Tuning a minibinder against a Cryobacterium DUF3618 protein

The surface this binder covered was a long, mostly helical stretch of a DUF3618 domain-containing protein from Cryobacterium. Leucines, valines and a tryptophan lay along its middle, with arginines and lysines toward either end.

The target sequence: MAASEKLAKAQSELTDINVRIDNHPLNSSAMKDAREVVAEHRDAGKDAVEVALAERGLPSAAAQGKALVLGVTSLWNLNRKRVGLENRIRRLDRL

The starting minibinder, 90 residues long: STLIEEIVSLFRELLEKKMERLGDKNDESLIEALNFLRERLRPAEGSEDLDALEYYLSLVKSAARELLEAPEAGIETPEDAAEEADAEED

Backbone model:
Amino acid sequence: MAASEKLAKAQSELTDINVRIDNHPLNSSAMKDAREVVAEHRDAGKDAVEVALAERGLPSAAAQGKALVLGVTSLWNLNRKRVGLENRIRRLDRL
Amino acid sequence: STLIEEIVSLFRELLEKKMERLGDKNDESLIEALNFLRERLRPAEGSEDLDALEYYLSLVKSAARELLEAPEAGIETPEDAAEEADAEED
């Protein structure tokens, strides 16, 4: 494969990775609102937090925890791929 | 707090195992991920009701432990394999 074709492929892949990072579930409004509800109600206790979440149709603390665990791993992998593609593009641009 | 750092430690172990398997030495991406995790856990920190805080964070800790103990072989995506194949060009 010619270097120019490899460069175009790597740039396309980097664009896809950046889109996936920008649209990542942990950046959703629902997750932001859920974090705010936890912060606002935490001093009233866990039952108050869960009631406030349920009243707003937001994920439970357990669902938030699971989403955080999976999402952090997902973001790490996306950032790892992004850095790798950026380095590859840099190398290919010098040819 | 201690519970947040226990969770971060579990994530560090999880991600370091993935890095070793992939042959990836990018510490910056690891540190970035762990700091993101700390920032997302911080709203639960500082509660005057420590039992409520421990409840929330214990659920996060349990989920992290399940991921750490899960079989790793079936988790990788085809994109990871294709990415590594392209690295041989140089």

Every structure and outcome here came from computational prediction, and none was measured. Each step mutated the binder and was compared with the baseline, the best design up to that point.

The first step, Ala33Tyr, was predicted to reduce affinity for the target. Ala33, on the binder's second helix, had rested against the target's Trp76, and with tyrosine there the binder could not be placed reliably. The site probably lacked room for a large ring.

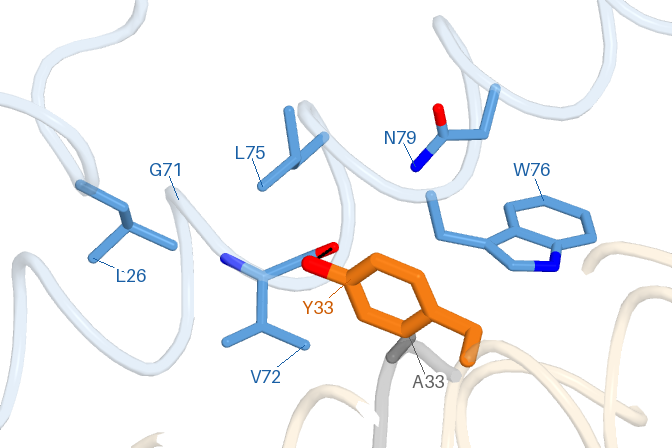
Ala33Tyr, with the old side chain in gray, the new one in orange, and target residues including Val72, Leu75 and Trp76 in blue. Dashes in these pictures mark polar contacts in a single prediction; the discussion ignores those that don't recur across predictions.

If I had to sum up the prediction for Lys18Arg/Leu30Pro/Asp49Ile, it would be far worse. Binder Lys18 had lain against the target's Thr73 and Trp76, while Leu30 and the loop residue Asp49 had grazed target Trp76 and Asp43, respectively. No convincing complex emerged. Proline may have disrupted the second helix, although this step could not separate the three mutations.

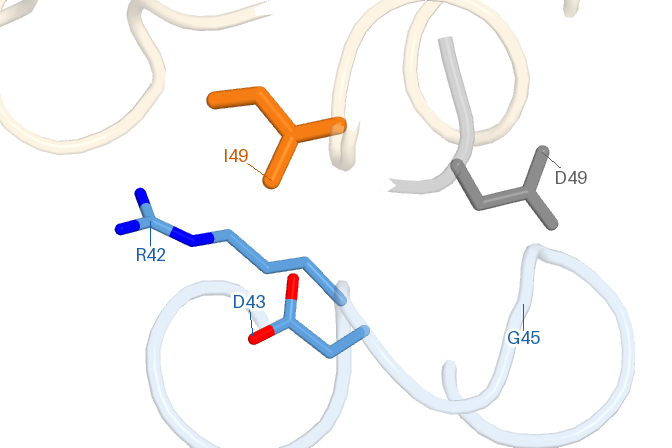
Asp49Ile, laid onto the earlier pose, with target Arg42, Asp43 and Gly45.

With Glu79Asp, predicted affinity held. Glu79, on the binder's fifth helix, had formed a salt bridge with the target's Arg20, and the shorter aspartate found no lasting partner. That bridge apparently mattered little, and the starting design remained the baseline.

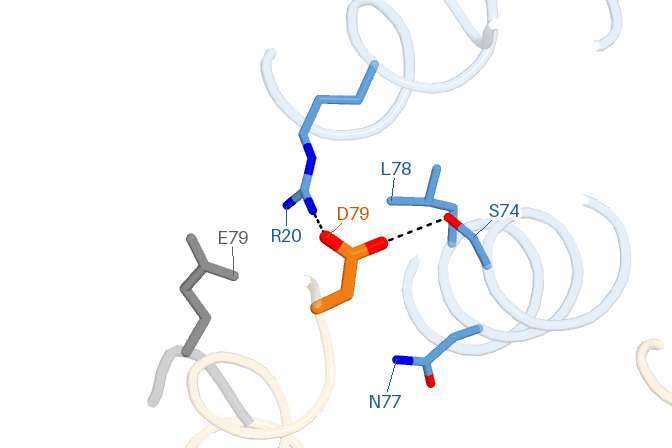
Glu79Asp, with the old binder laid onto the new pose, near target Arg20, Asn77 and Leu78.

For Glu32Trp, the computed verdict was improved binding. The glutamate on the second helix had only brushed the target's Asn79 and Arg82, whereas tryptophan settled against target Leu75 and Asn79. Its broad ring plausibly buried surface that the charged side chain had left open. Binder Ser29 also gained a hydrogen bond to Asn79, and this variant became the baseline.

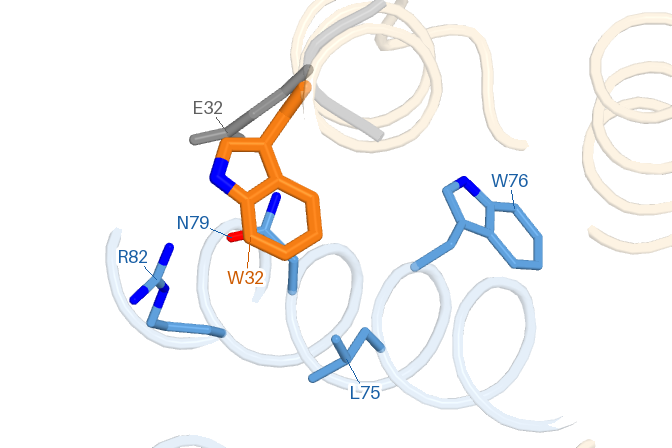
Glu32Trp with target Leu75, Trp76, Asn79 and Arg82.

Assessed next, Ala52Asp was expected to perform like the baseline. On the third helix, alanine had touched the target's Lys46 and Val49. Aspartate stayed against Lys46 and hydrogen bonded to its backbone but lost Val49, a seemingly even trade that was not kept.

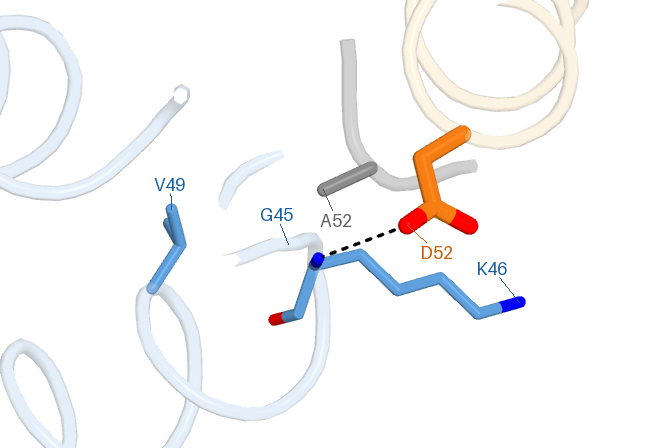
Ala52Asp with target Gly45, Lys46 and Val49.

Ser29Tyr/Arg40Leu/Asp86Gln was predicted to preserve affinity. Tyr29 exchanged serine's hydrogen bond for packing against the target's Trp76, Arg80 and Val83. Leu40 gave up arginine's hydrogen bonds to target Leu26 and Asn27, but leaned on Leu26 and removed a positive charge near target Arg35. Gln86 lost a salt bridge to target Lys9. The binder shifted, with gains and losses perhaps cancelling, and the baseline stood.

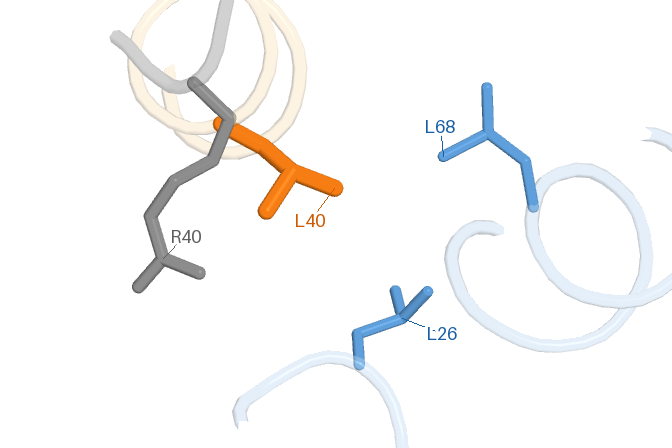
Arg40Leu, with the old binder laid onto the new pose, beside target Leu26 and Leu68.

In a word, the prediction for Ser29Asn/Leu37Ile/Arg42His was neutral. These second-helix mutations largely conserved what was there: Asn29 still hydrogen bonded to the target's Asn79, Ile37 still met target Leu68 and Val72, and binder position 42 had no stable contact before or after. None was carried forward.

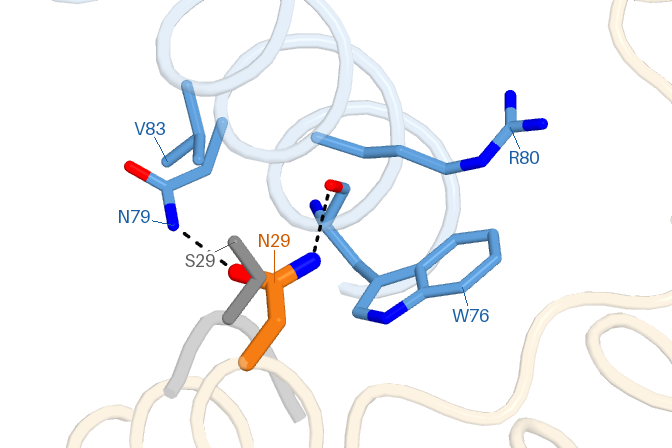
Ser29Asn with target Trp76, Asn79, Arg80 and Val83.

As a result of Val60Glu, predicted affinity decreased. Valine on the third helix had covered the target's Gly65, where the absence of a side chain lets another helix come close. Glutamate made no consistent contact, the binder moved, and its Tyr55 came away from target Lys46. A long, charged side chain probably suited this close approach poorly.

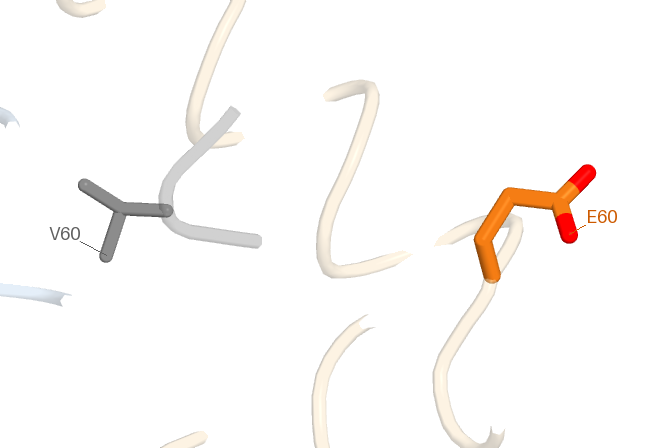
Val60Glu, with the old binder laid onto the new pose and no target residue near enough to draw.

For Val60Asn, the computed verdict was unchanged binding. Asparagine also lost the contact with target Gly65 and shifted the binder, so those changes alone could not explain the previous result. Glutamate's charge or length was the likelier problem. The baseline kept its valine.

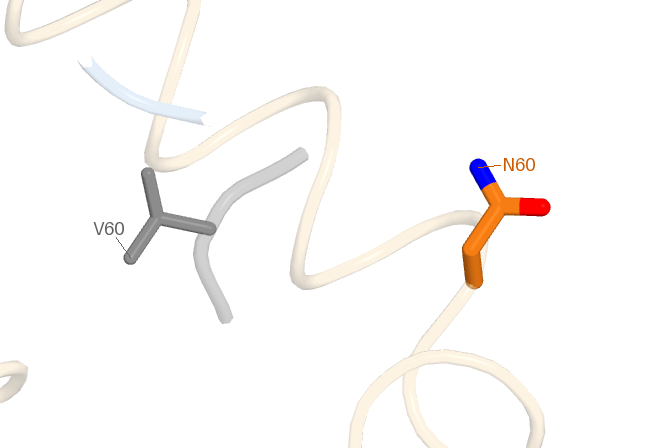
Val60Asn, with the old binder laid onto the new pose and no target residue within drawing range.

Leu30Lys/Ala33Glu/Arg40Ala was expected to underperform the baseline by a wide margin. It put charges at two binder positions beside the target's Trp76 and removed the arginine that had reached target Leu26, Asn27, Arg35 and Leu68. The binder no longer had a dependable placement. Crowding at position 33 would fit the tyrosine result, but any of the three mutations could have contributed.

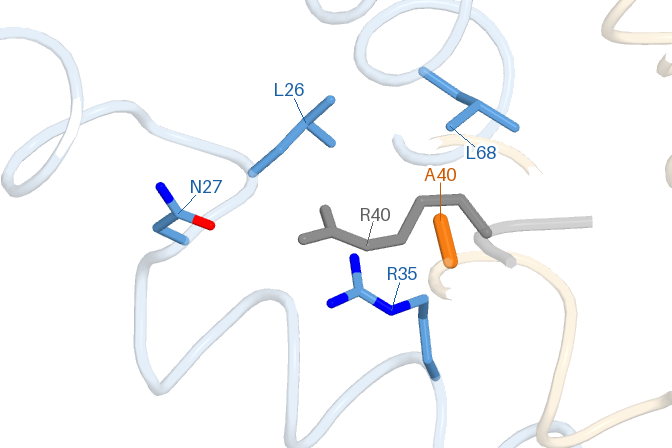
Arg40Ala with target Leu26, Asn27, Arg35 and Leu68.

Tyr55Phe, compared with the baseline, was predicted to maintain affinity. Either ring on the third helix lay against the target's Lys46, suggesting that the hydroxyl was dispensable here. Tyrosine stayed.

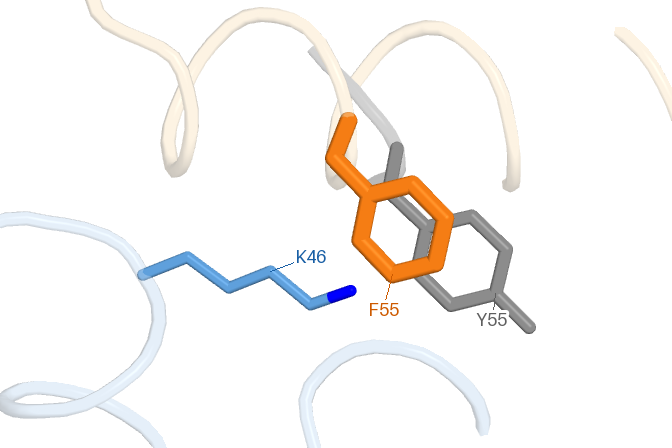
Tyr55Phe with target Lys46.

Summed up briefly, the prediction for Leu67Ala was far better. Leucine on the third helix had pressed against the target's Val69, which alanine only skimmed. Elsewhere, binder Phe11, Glu28 and Ser29 gained packing against target Leu68, Val83 and Asn79, respectively. The smaller side chain may have let the helices seat more comfortably, though the contacts alone did not explain so large a gain. This became the baseline.

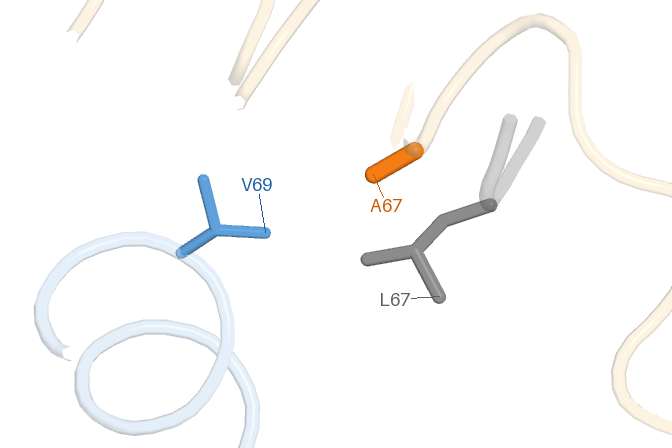
Leu67Ala with target Val69.

After Phe11Met, modelled affinity held steady. On the first helix, methionine retained phenylalanine's contacts with the target's Val69 and Val72 but lost Leu68, which binder Arg40 and Leu41 picked up. A flexible hydrophobic side chain seemed to serve as well as the ring, and the baseline did not change.

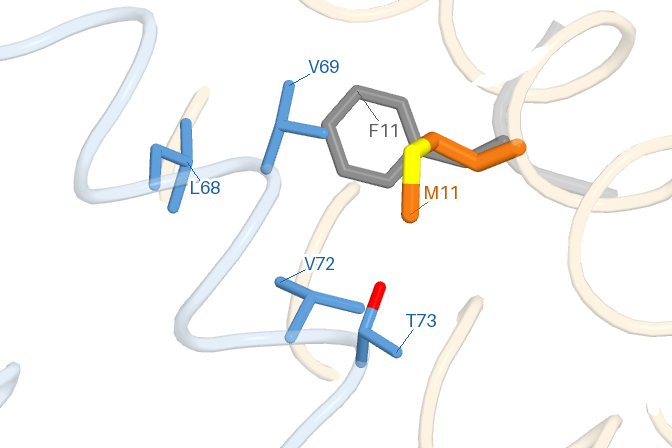
Phe11Met with target Leu68, Val69, Val72 and Thr73.

The call on Arg40Trp was no real change in predicted binding. Tryptophan lost arginine's hydrogen bond to the target's Asn27 and spread across target Leu26, Met31, Arg35 and Leu68, while the backbone hydrogen bond to Arg35 survived. The added packing may only have offset the lost polar contact, so arginine stayed.

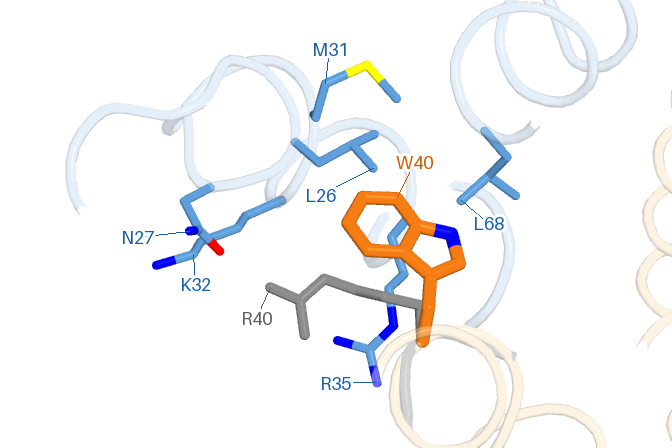
Arg40Trp with target Leu26, Asn27, Met31, Arg35 and Leu68.

On assessment, Leu37Phe was predicted to underperform the baseline. Leucine on the second helix had fitted against the target's Leu68 and Val72. Phenylalanine reached Val69 as well, but binder Phe11 lost target Leu68, and Glu28 and Ser29 lost their recently gained packing. Since isoleucine had been tolerated in an earlier combination, the ring's bulk was the likely cause.

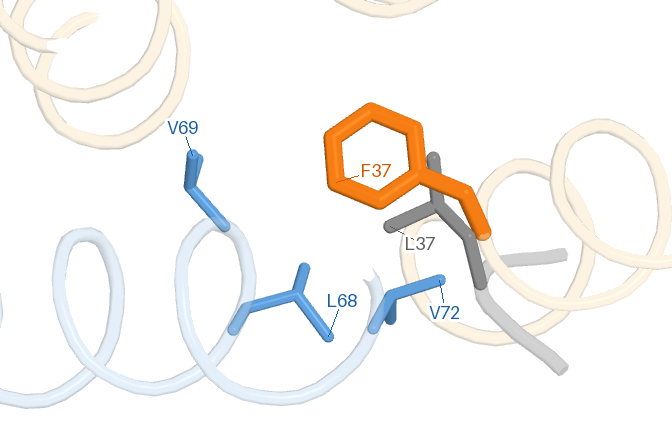
Leu37Phe with target Leu68, Val69 and Val72.

Phe11Met/Ala44Phe/Leu53Ala was predicted to enhance affinity. Met11 again kept the target's Val69 and Val72 while losing Leu68. At the end of the second helix, Phe44 covered target Val38 and Ala39, where alanine had made no lasting contact. Binder position 53 went from grazing Val38 to forming a backbone-to-backbone hydrogen bond with target Arg42. Phe11Met alone had been neutral, which pointed to the other two mutations or to the combination. All three entered the baseline.

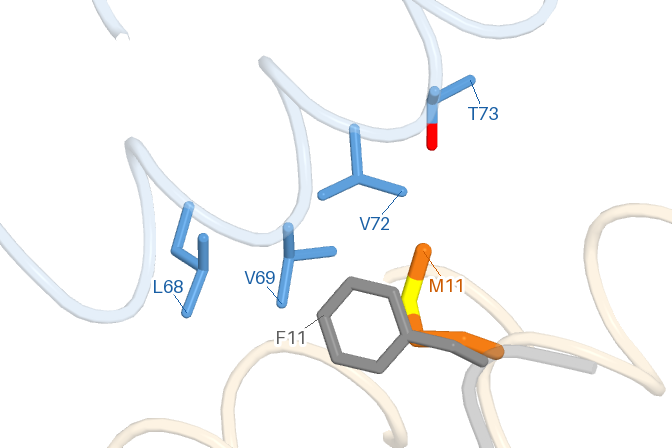
Phe11Met in the triple mutant, with target Leu68, Val69, Val72 and Thr73.

My one word for the Ala63Leu prediction would be neutral. Alanine on the third helix had touched the target's Val69, while leucine lay against target Gly65 and Lys66 instead. The larger side chain apparently found room without adding an advantage, and it was not kept.

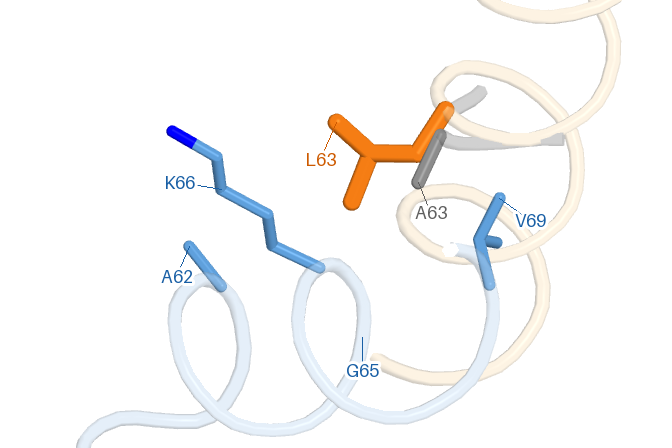
Ala63Leu with target Ala62, Gly65, Lys66 and Val69.

The best design overall carried Phe11Met/Glu32Trp/Ala44Phe/Leu53Ala/Leu67Ala. It had a confidently modelled interface and ranked far above the start in predicted binding.

Its sequence: STLIEEIVSLMRELLEKKMERLGDKNDESLIWALNFLRERLRPFEGSEDLDAAEYYLSLVKSAAREALEAPEAGIETPEDAAEEADAEED

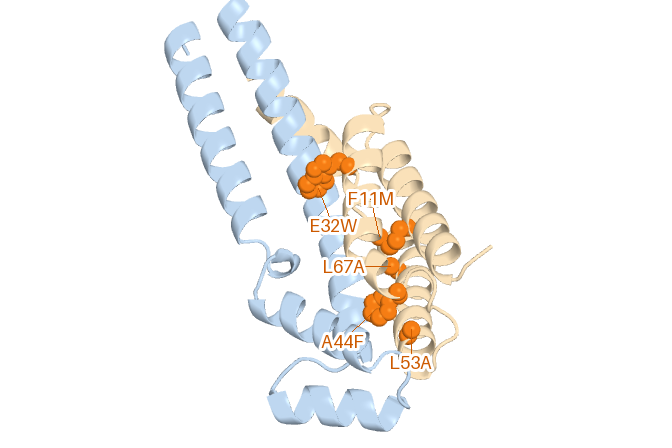
The whole final complex, with the target in pale blue, the binder in pale orange and the side chains that differ from the start as orange spheres.

The predictions favored a binder that covered the target's hydrophobic strip, from Leu68 to Trp76, with well-sized side chains. That meant phenylalanine or methionine at binder position 11, tryptophan at 32, alanine at 33 and an aliphatic residue at 37, supported by binder Leu15, Lys18, Met19 and Phe36. Alanine was strongly preferred to leucine at binder position 67, opposite target Val69. Toward the target's Val38 and Arg42, an aromatic ring at 44 and a small residue at 53 were favored together, while binder positions 29, 40, 52, 55, 63 and 79 tolerated alternatives.

The predictions disfavored aromatic bulk at binder positions 33 and 37, glutamate at 60, and the combinations that put proline in the second helix or charges at 30 and 33 beside the target's Trp76. Along this surface, they rewarded large side chains where there appeared to be open space to cover, and small ones where the helices already ran close.